The target is an SH3 domain-containing protein from Actinomycetota.

Target sequence: MDPRGAAGGNHVLTCRIIHDHVASYPDAPVFSAGEELTVESRETVWEGWVWCVNREGRGAWVPEGFVTRRGGVCTALRDYDSSELNVRAGDVVEVHEEAAGWLWCRDREGRWGWIPAFCTERREA

Starting nanobody, numbered sequentially along its chain: QVKLEESGGGSVQAGGSLRLSCAASGHDIIYSAIGWFRQVPGKEREGVARILIVLERKWYADSVRDRFTISQDNAKNTVYLQMNSLKLEDTAIYYCTLRRGPHLSYEEEDLVWGQGTQVTVSS

Predicted starting complex, target first:
């Protein structure tokens, strides 16, 4: 479940981007809590992510902690948006969530998406 | 354009060792994933090892896990594959591969490929 670092004020953290990130996929599915997904094998170097495909055949990387798996069938434990955020070094974003080395962020134009933590001044998530 | 130059291939007897090198040019590899695929002629390529440079996160195929070691020399923009206890089935063309940026996928269609270097293991 979620981080334990948010003692004290419930303030949204901002951070500066130190390395550009370009989204890997032009279209990113959204999964709903309770949705059944299929786990499929796909190559990655990132620990803690699984490739999940919905009944419509759309796939996305999902943090392992956001799904539960039983015999090759998995279920989304929460609403999940797989969008990645396009950012450039020098941008400032709000950081809302951390999962498996990636940050769920919101830019100044209100766009949401995942970016690798080491692309930001935080370096780690 | 990024280019990958492999070296260190050759012939060796079973039980021997080789070290492959992959030097990258035209791109700073610090935020990239770099790795190795191998291919026996007539068969599909298979992943061997890869590393996410900035975090030093390493992955190995089960068939090589305790025999091969991937490492980096960031000053030379180079990745190495140390292959120990080589077996006949390790005979293949070894390709250095690079995935630009810190993306989740390491799929063949997203990779930059070197030209390959032959490794031949004999009894």
């Amino acid at each position: 479940m979620d981080p334990r670092g948010a003692a004290g004020g419930n303030h949204v953290l901002t951070c500066r981007i130190i390395h550009d990130h370009v989204a890997s996929y032009p279209d990113a599915p959204v999964f709903s809590a309770g949705e059944e997904l299929t786990v499929e094998s796909r190559e990655t170097v990132w620990e803690g992510w699984v490739w999940c495909v919905n009944r419509e055949g759309r796939g996305a990387w999902v943090p392992e902690g956001f799904v539960t798996r039983r015999g090759g069938v998995c279920t989304a434990l929460r609403d999940y948006d797989s969008s990645e955020l396009n950012v450039r070094a020098g941008d400032v974003v709000e950081v809302h969530e951390e999962a498996a080395g990636w940050l769920w962020c919101r830019d100044r134009e209100g766009r949401w998406g995942w970016i690798p933590a080491f692309c930001t001044e935080r370096r780690e998530a | 354009q990024v280019k990958l130059e492999e070296s260190g291939g050759g012939s060796v007897q079973a039980g021997g060792s080789l070290r492959l090198s992959c030097a990258a040019s035209g791109h700073d590899i610090i935020y990239s994933a770099i790795g190795w695929f191998r291919q026996v002629p007539g068969k599909e390529r298979e992943g061997v090892a890869r590393i996410l440079i900035v975090l030093e996160r390493k992955w190995y195929a089960d068939s090589v896990r305790d025999r091969f070691t991937i490492s980096q020399d960031n000053a030379k923009n180079t990745v190495y594959l140390q292959m120990n206890s080589l077996k006949l089935e390790d005979t293949a063309i070894y390709y250095c591969t690079l995935r630009r940026g810190p993306h989740l996928s390491y799929e063949e269609e997203d990779l930059v490929w070197g030209q390959g270097t032959q490794v031949t293991v004999s009894s």

Every structure and every change in binding here comes from computation rather than measurement.

The binder's Leu55, in CDR2, rests against the target's Trp46 and Phe118. Is L55I predicted to weaken or strengthen binding? Neither; it's about steady, and the starting design remains the baseline. Ile55 keeps the contact with Phe118 but loses Trp46, which suggests that this second contact is dispensable.

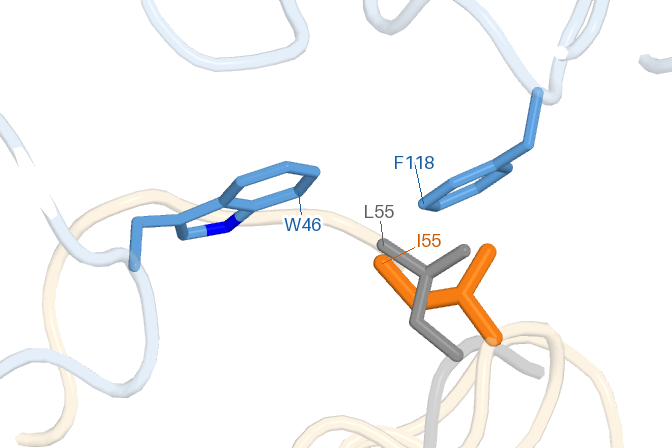
L55I near the target's Trp46 and Phe118, with the old side chain in gray, the new one in orange and target residues in blue. The close-ups each come from a single predicted structure, whose polar contacts are dashed; the description keeps to bonds found in a majority of the models.

In CDR3, the binder's Tyr106 lies against the target's Glu43, and their backbones share a hydrogen bond. How does Y106R alter the modelled interaction? It is greatly diminished, and the baseline stands. The mutant has no reliable placement on the target. Although arginine could in principle pair with glutamate, the flat ring may matter more here than a complementary charge.

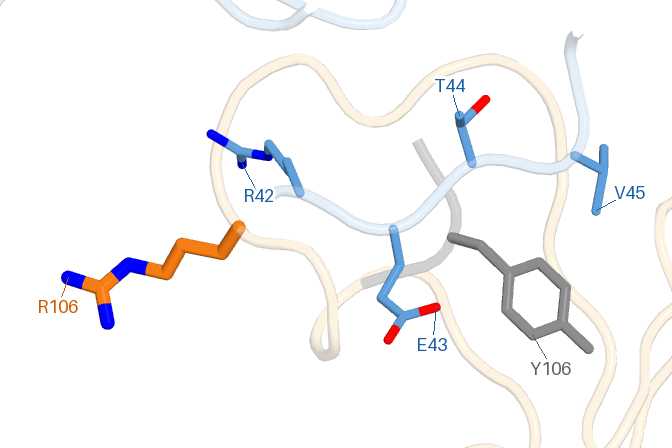
Y106R laid onto the earlier design's pose, beside the target's Arg42, Glu43, Thr44 and Val45.

The binder's Leu52, in CDR2, touches the target's Val45 and Trp46. Its Leu104, in CDR3, nestles among target tryptophans 46, 49, 61 and 102, with a backbone hydrogen bond to Thr44. Would swapping the baseline for L52R/L104F improve our hit? No, it is a large predicted setback and is dropped. No convincing complex emerges. A charge on a greasy patch or a bulkier ring among the tryptophans could be responsible, but the two cannot be separated.

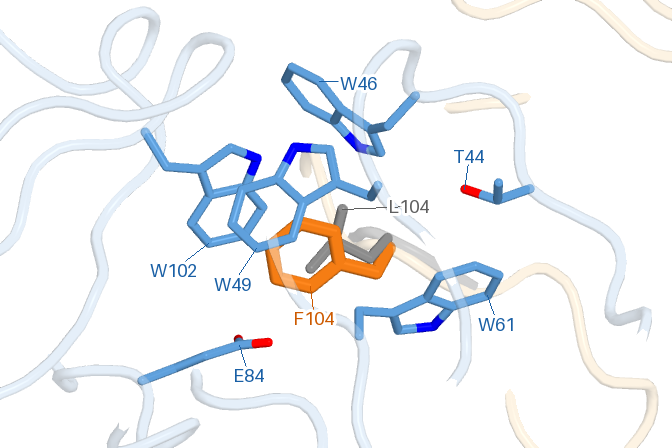
The L104F substitution of L52R/L104F, with the target's Thr44, Trp46, Trp49, Trp61, Glu84 and Trp102.

Does L104E, replacing only that binder leucine among the target's four tryptophans, damage the interface? Yes, predicted binding suffers badly, so leucine stays. The model cannot settle on a pose. Burying a carboxylate among aromatic rings, close to the target's own Glu84, is probably costly.

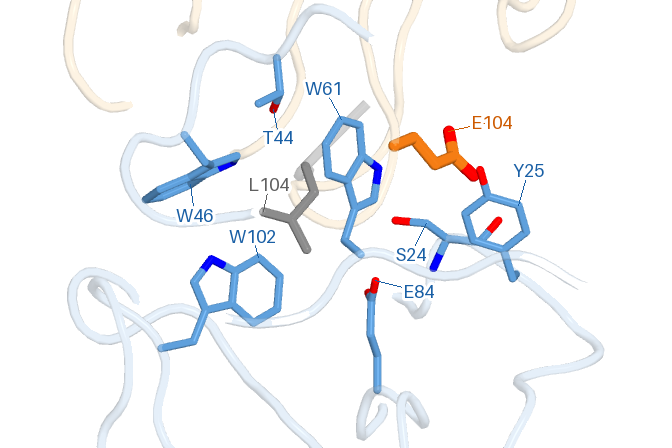
L104E with the target's Trp46, Trp61, Glu84 and Trp102.

True or false: with L52I, at the binder leucine touching the target's Val45 and Trp46, predicted binding falls below the baseline. True, and by a wide margin, so the mutant is set aside. Its position on the target is uncertain. Isoleucine is just as hydrophobic but branches closer to the backbone, so this site seems to depend on shape.

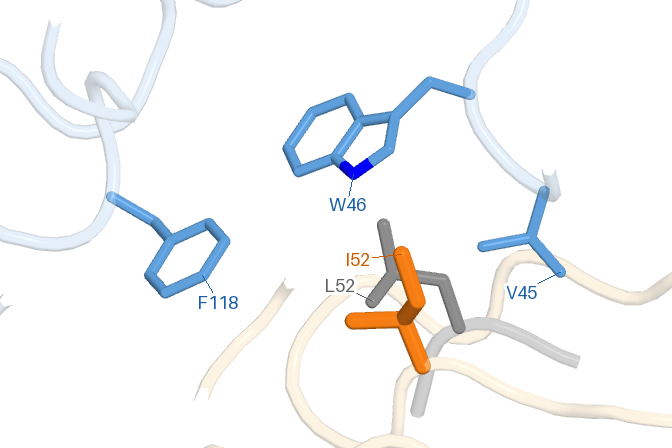
L52I with the target's Val45, Trp46 and Phe118.

The binder's Arg57, in CDR2, only grazes the target's Val45 and Glu47. Does R57N weaken or strengthen binding? It strengthens it in the prediction, and this mutant becomes the baseline. Asn57 sits against Val45 and hydrogen-bonds to its backbone, although the binder's Tyr106 stops packing on the target's Glu43. A short amide probably holds that backbone more steadily than a long, flexible arginine can.

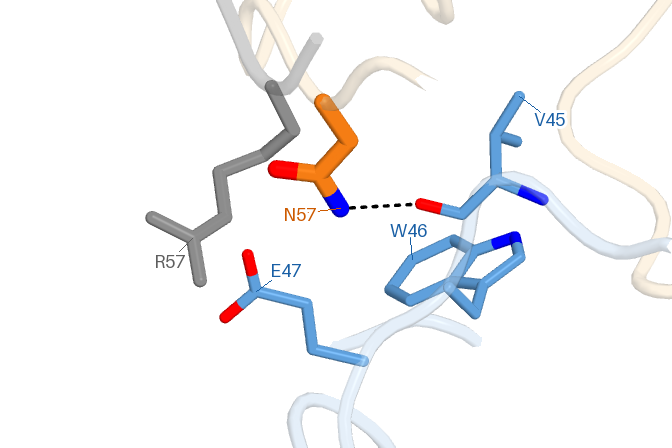
R57N with the target's Val45, Trp46 and Glu47.

The binder's Ser105, in CDR3, hydrogen-bonds to the target's Tyr25 and Trp61. What does S105R do to the interaction? The computed interaction is diminished, and serine is kept. Arg105 leans on Tyr25 but makes neither hydrogen bond, and the binder's Asn57 no longer packs on the target's Val45. A small hydroxyl seems better suited to reaching these two rings' polar groups.

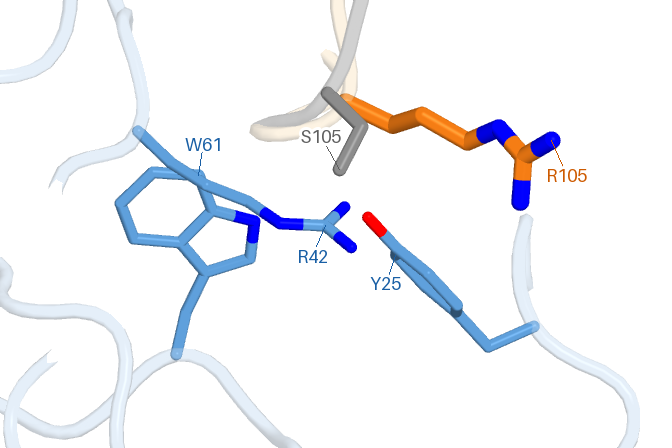
S105R with the target's Tyr25, Arg42 and Trp61.

Would L104S, a substitution of the binder leucine in the target's tryptophan cluster, improve on the baseline? No, it is a major predicted setback and is discarded. Ser104 hydrogen-bonds to the target's Ser24 but gives up the packing on all four tryptophans and the bond to Thr44, while the binder's Ser105 loses its bond to Trp61. Like glutamate, serine apparently cannot supply the nonpolar surface this pocket needs.

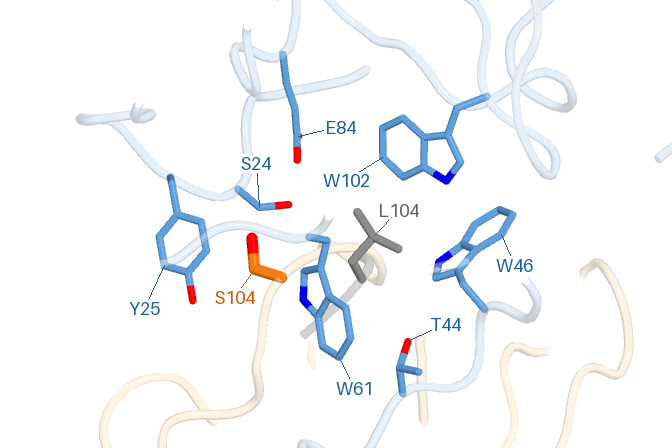
L104S with the target's Ser24, Thr44, Trp46, Trp61 and Trp102.

The binder's Trp59, in CDR2, covers the target's Glu43 and Val45. Does W59L harm the interface? Yes, binding is expected to suffer severely, and the baseline is unchanged. The mutant finds no dependable binding arrangement. Leucine may be too small to replace the broad indole ring across this stretch of loop.

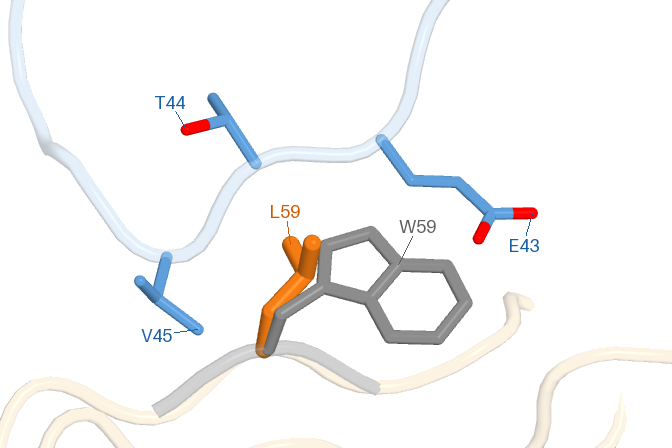
W59L superimposed on the earlier design's pose, with the target's Glu43, Thr44 and Val45.

In the current baseline, the binder's Ala33, in CDR1, has no consistent contact with the target. True or false: A33V is predicted to bind less well. False; it binds better in the model and is carried forward with R57N. Val33 reaches the target's Val45, its extra methyl groups probably filling a small gap. Elsewhere, the binder's Ser105 gains a hydrogen bond to the target's Arg42, and Tyr106 again lies against the target's Glu43.

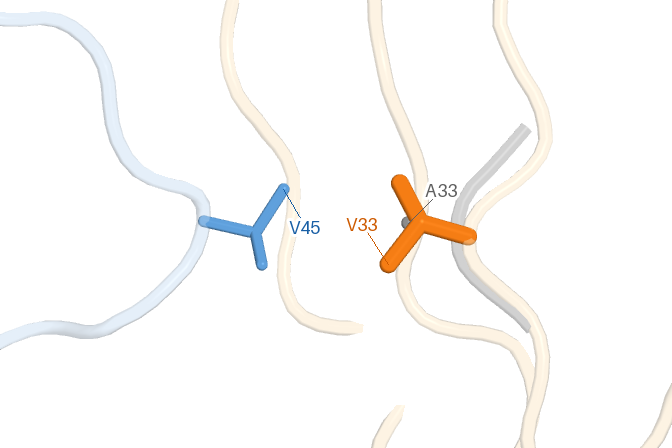
A33V with the target's Val45.

In CDR2, the binder's Ile51 just brushes the target's Val45, while Leu52 presses on Val45 and Trp46. Does I51F/L52N weaken or strengthen predicted binding? It weakens it sharply and is not kept. Phe51 makes no lasting contact, and Asn52 hardly reaches Val45. The binder's Leu55 and Asn57 also lose their hold on the target's Phe118 and Val45, respectively, though CDR3 gains contacts with Trp46. The result fits a need for leucine at 52, but Phe51 may share the blame.

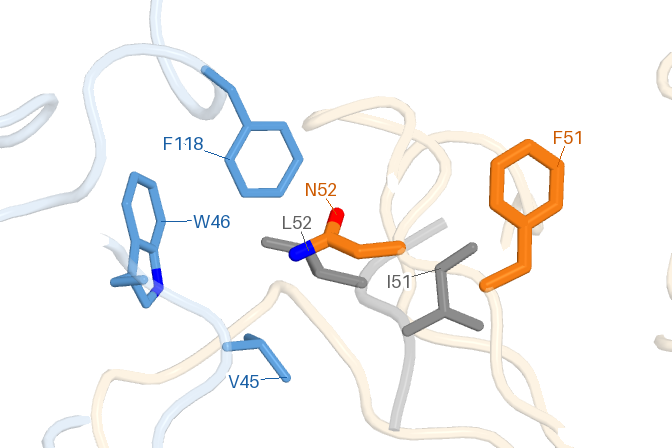
I51F/L52N with the target's Val45, Trp46 and Phe118.

The binder's His103, in CDR3, now rests on the target's Ser24. How does H103G alter the interaction? The predicted interaction is enhanced, making this the new baseline. Gly103 itself touches the target only lightly, but the backbone of neighbouring Leu104 trades its hydrogen bond to the target's Thr44 for bonds to Ser24, Trp61 and Glu84. The binder's Trp59 and Pro102 lose their packing on the target's Val45 and Pro116, respectively. Glycine's small size and flexibility probably let the loop settle into a better fit.

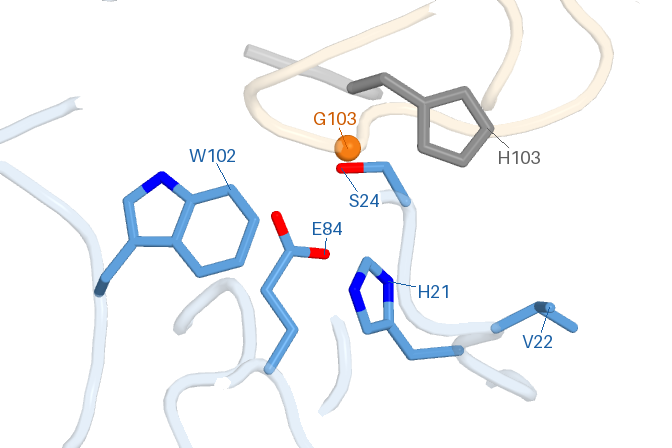
H103G with the target's His21, Val22, Ser24, Glu84 and Trp102.

The binder's Leu55 still touches the target's Trp46 and Phe118. Would exchanging the baseline for L55W give us a better hit? No, it is a predicted setback, so leucine remains. Trp55 keeps both contacts and adds the target's Gly101 and Glu124, while the binder's Leu52 gains Phe118. These contacts do not explain the decline, though the large ring may fit awkwardly where leucine and isoleucine are tolerated.

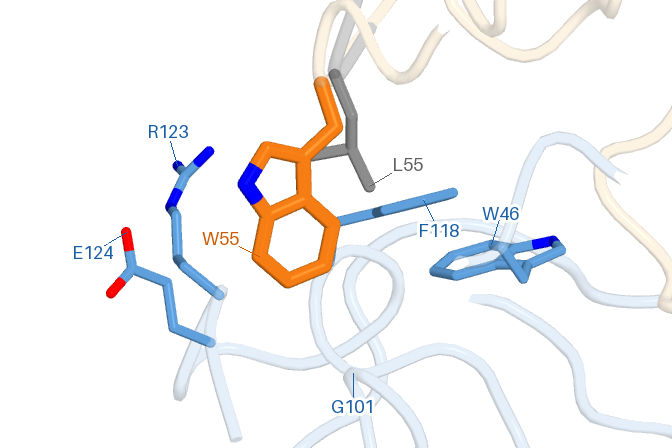
L55W with the target's Trp46, Gly101, Phe118, Arg123 and Glu124.

The binder's Ser32, in CDR1, makes no regular contact with the target. Is S32N damaging to the interface? No, predicted binding holds about level, and the baseline stays. Asn32 also remains out of contact, which probably accounts for the tolerance. The binder's Pro102 returns to the target's Pro116 without evident benefit.

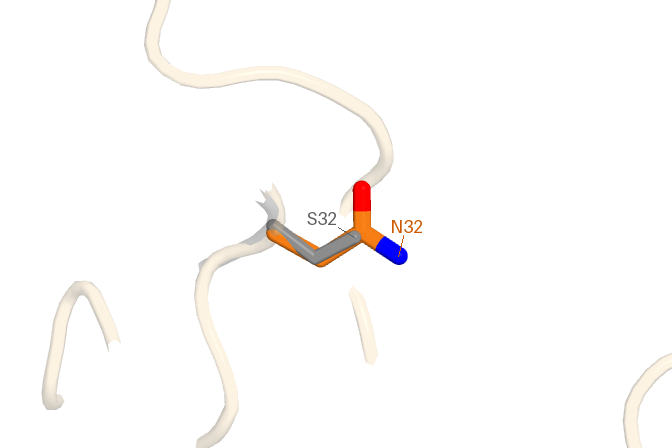
S32N, with no target residue close enough to be drawn.

The binder's Glu107, in CDR3, formed a salt bridge with the target's Arg42 in the starting design but has no stable contact in this baseline. True or false: E107T lowers predicted binding. False; it does about as well, and the baseline is retained. Thr107 has no steady partner either, although the binder's Arg50 picks up packing on the target's Glu43. The negative charge appears unnecessary in this pose.

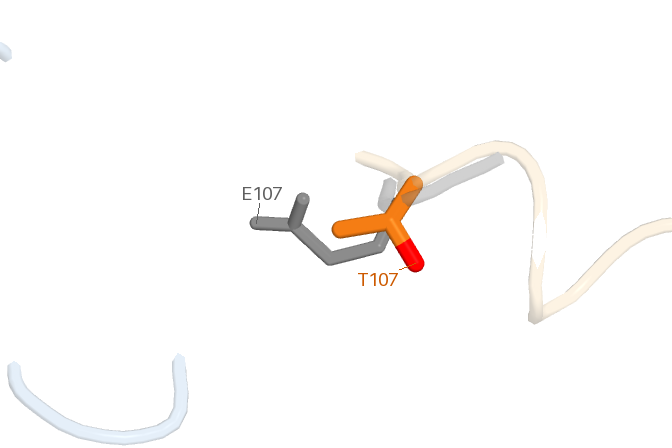
E107T, with no target residue near enough to be shown.

Neither Arg99 nor Gly101 in the binder's CDR3 holds a steady contact with the target. Does R99L/G101R weaken or strengthen binding? It strengthens computed binding, and both substitutions are kept. Leu99 stays out of contact, and Arg101 only skims the target's Asp20 and Val22. Around the target's Trp46, the binder's Gly103 takes over a backbone hydrogen bond from Pro102, which now packs on that tryptophan and leaves Phe118. The binder's Leu55 loses Trp46, and Asn57 gains the target's Glu47. A reshaped loop or a positive charge near Asp20 may help, but neither substitution can be credited alone.

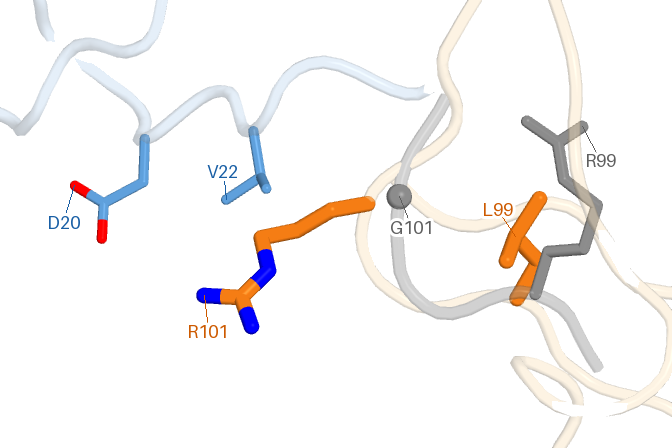
R99L/G101R with the target's Asp20 and Val22.

Which design comes out best overall? The one carrying A33V/R57N/R99L/G101R/H103G, which has a confidently modelled interface and is predicted to bind far better than the starting nanobody.

Final sequence: QVKLEESGGGSVQAGGSLRLSCAASGHDIIYSVIGWFRQVPGKEREGVARILIVLENKWYADSVRDRFTISQDNAKNTVYLQMNSLKLEDTAIYYCTLLRRPGLSYEEEDLVWGQGTQVTVSS

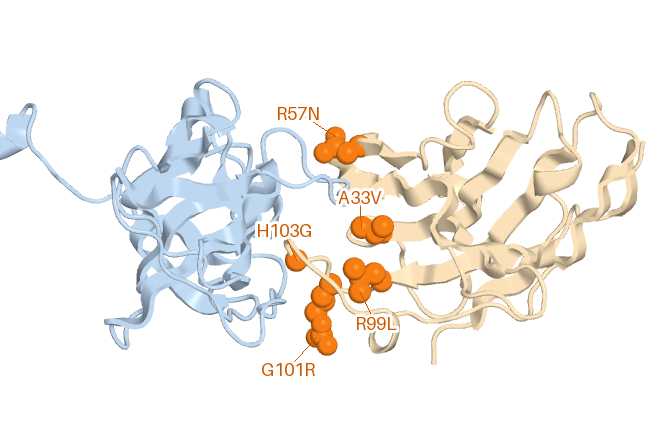
The whole final complex, with the target in pale blue, the binder in pale orange and the side chains that differ from the start as orange spheres.

What, then, does this target want from a binder? The predictions favor leucine at binder position 104, filling the pocket formed by the target's Tyr25, Trp46, Trp49, Trp61, Glu84 and Trp102. They favor small neighbours for it: glycine at 103, which seems to free the backbone for hydrogen bonding, and serine at 105, bonding to the target's Trp61.

Along the target's loop from Glu43 to Glu47, they favor leucine at binder position 52, valine at 33, asparagine at 57 and aromatic rings at 59 and 106. The binder's Arg50 also forms a salt bridge with Glu43, while Tyr31, Val54 and a medium-sized aliphatic residue at 55 cover the target's Phe118; of these positions, only 55 is varied. Leu99 and Arg101 are supported only as a pair, and positions 32 and 107 tolerate the polar replacements tried.

The predictions argue against polar or charged side chains at binder position 104, arginine at 105 or 106, tryptophan at 55, shrinking Trp59 to leucine, and replacing Leu52, even with isoleucine.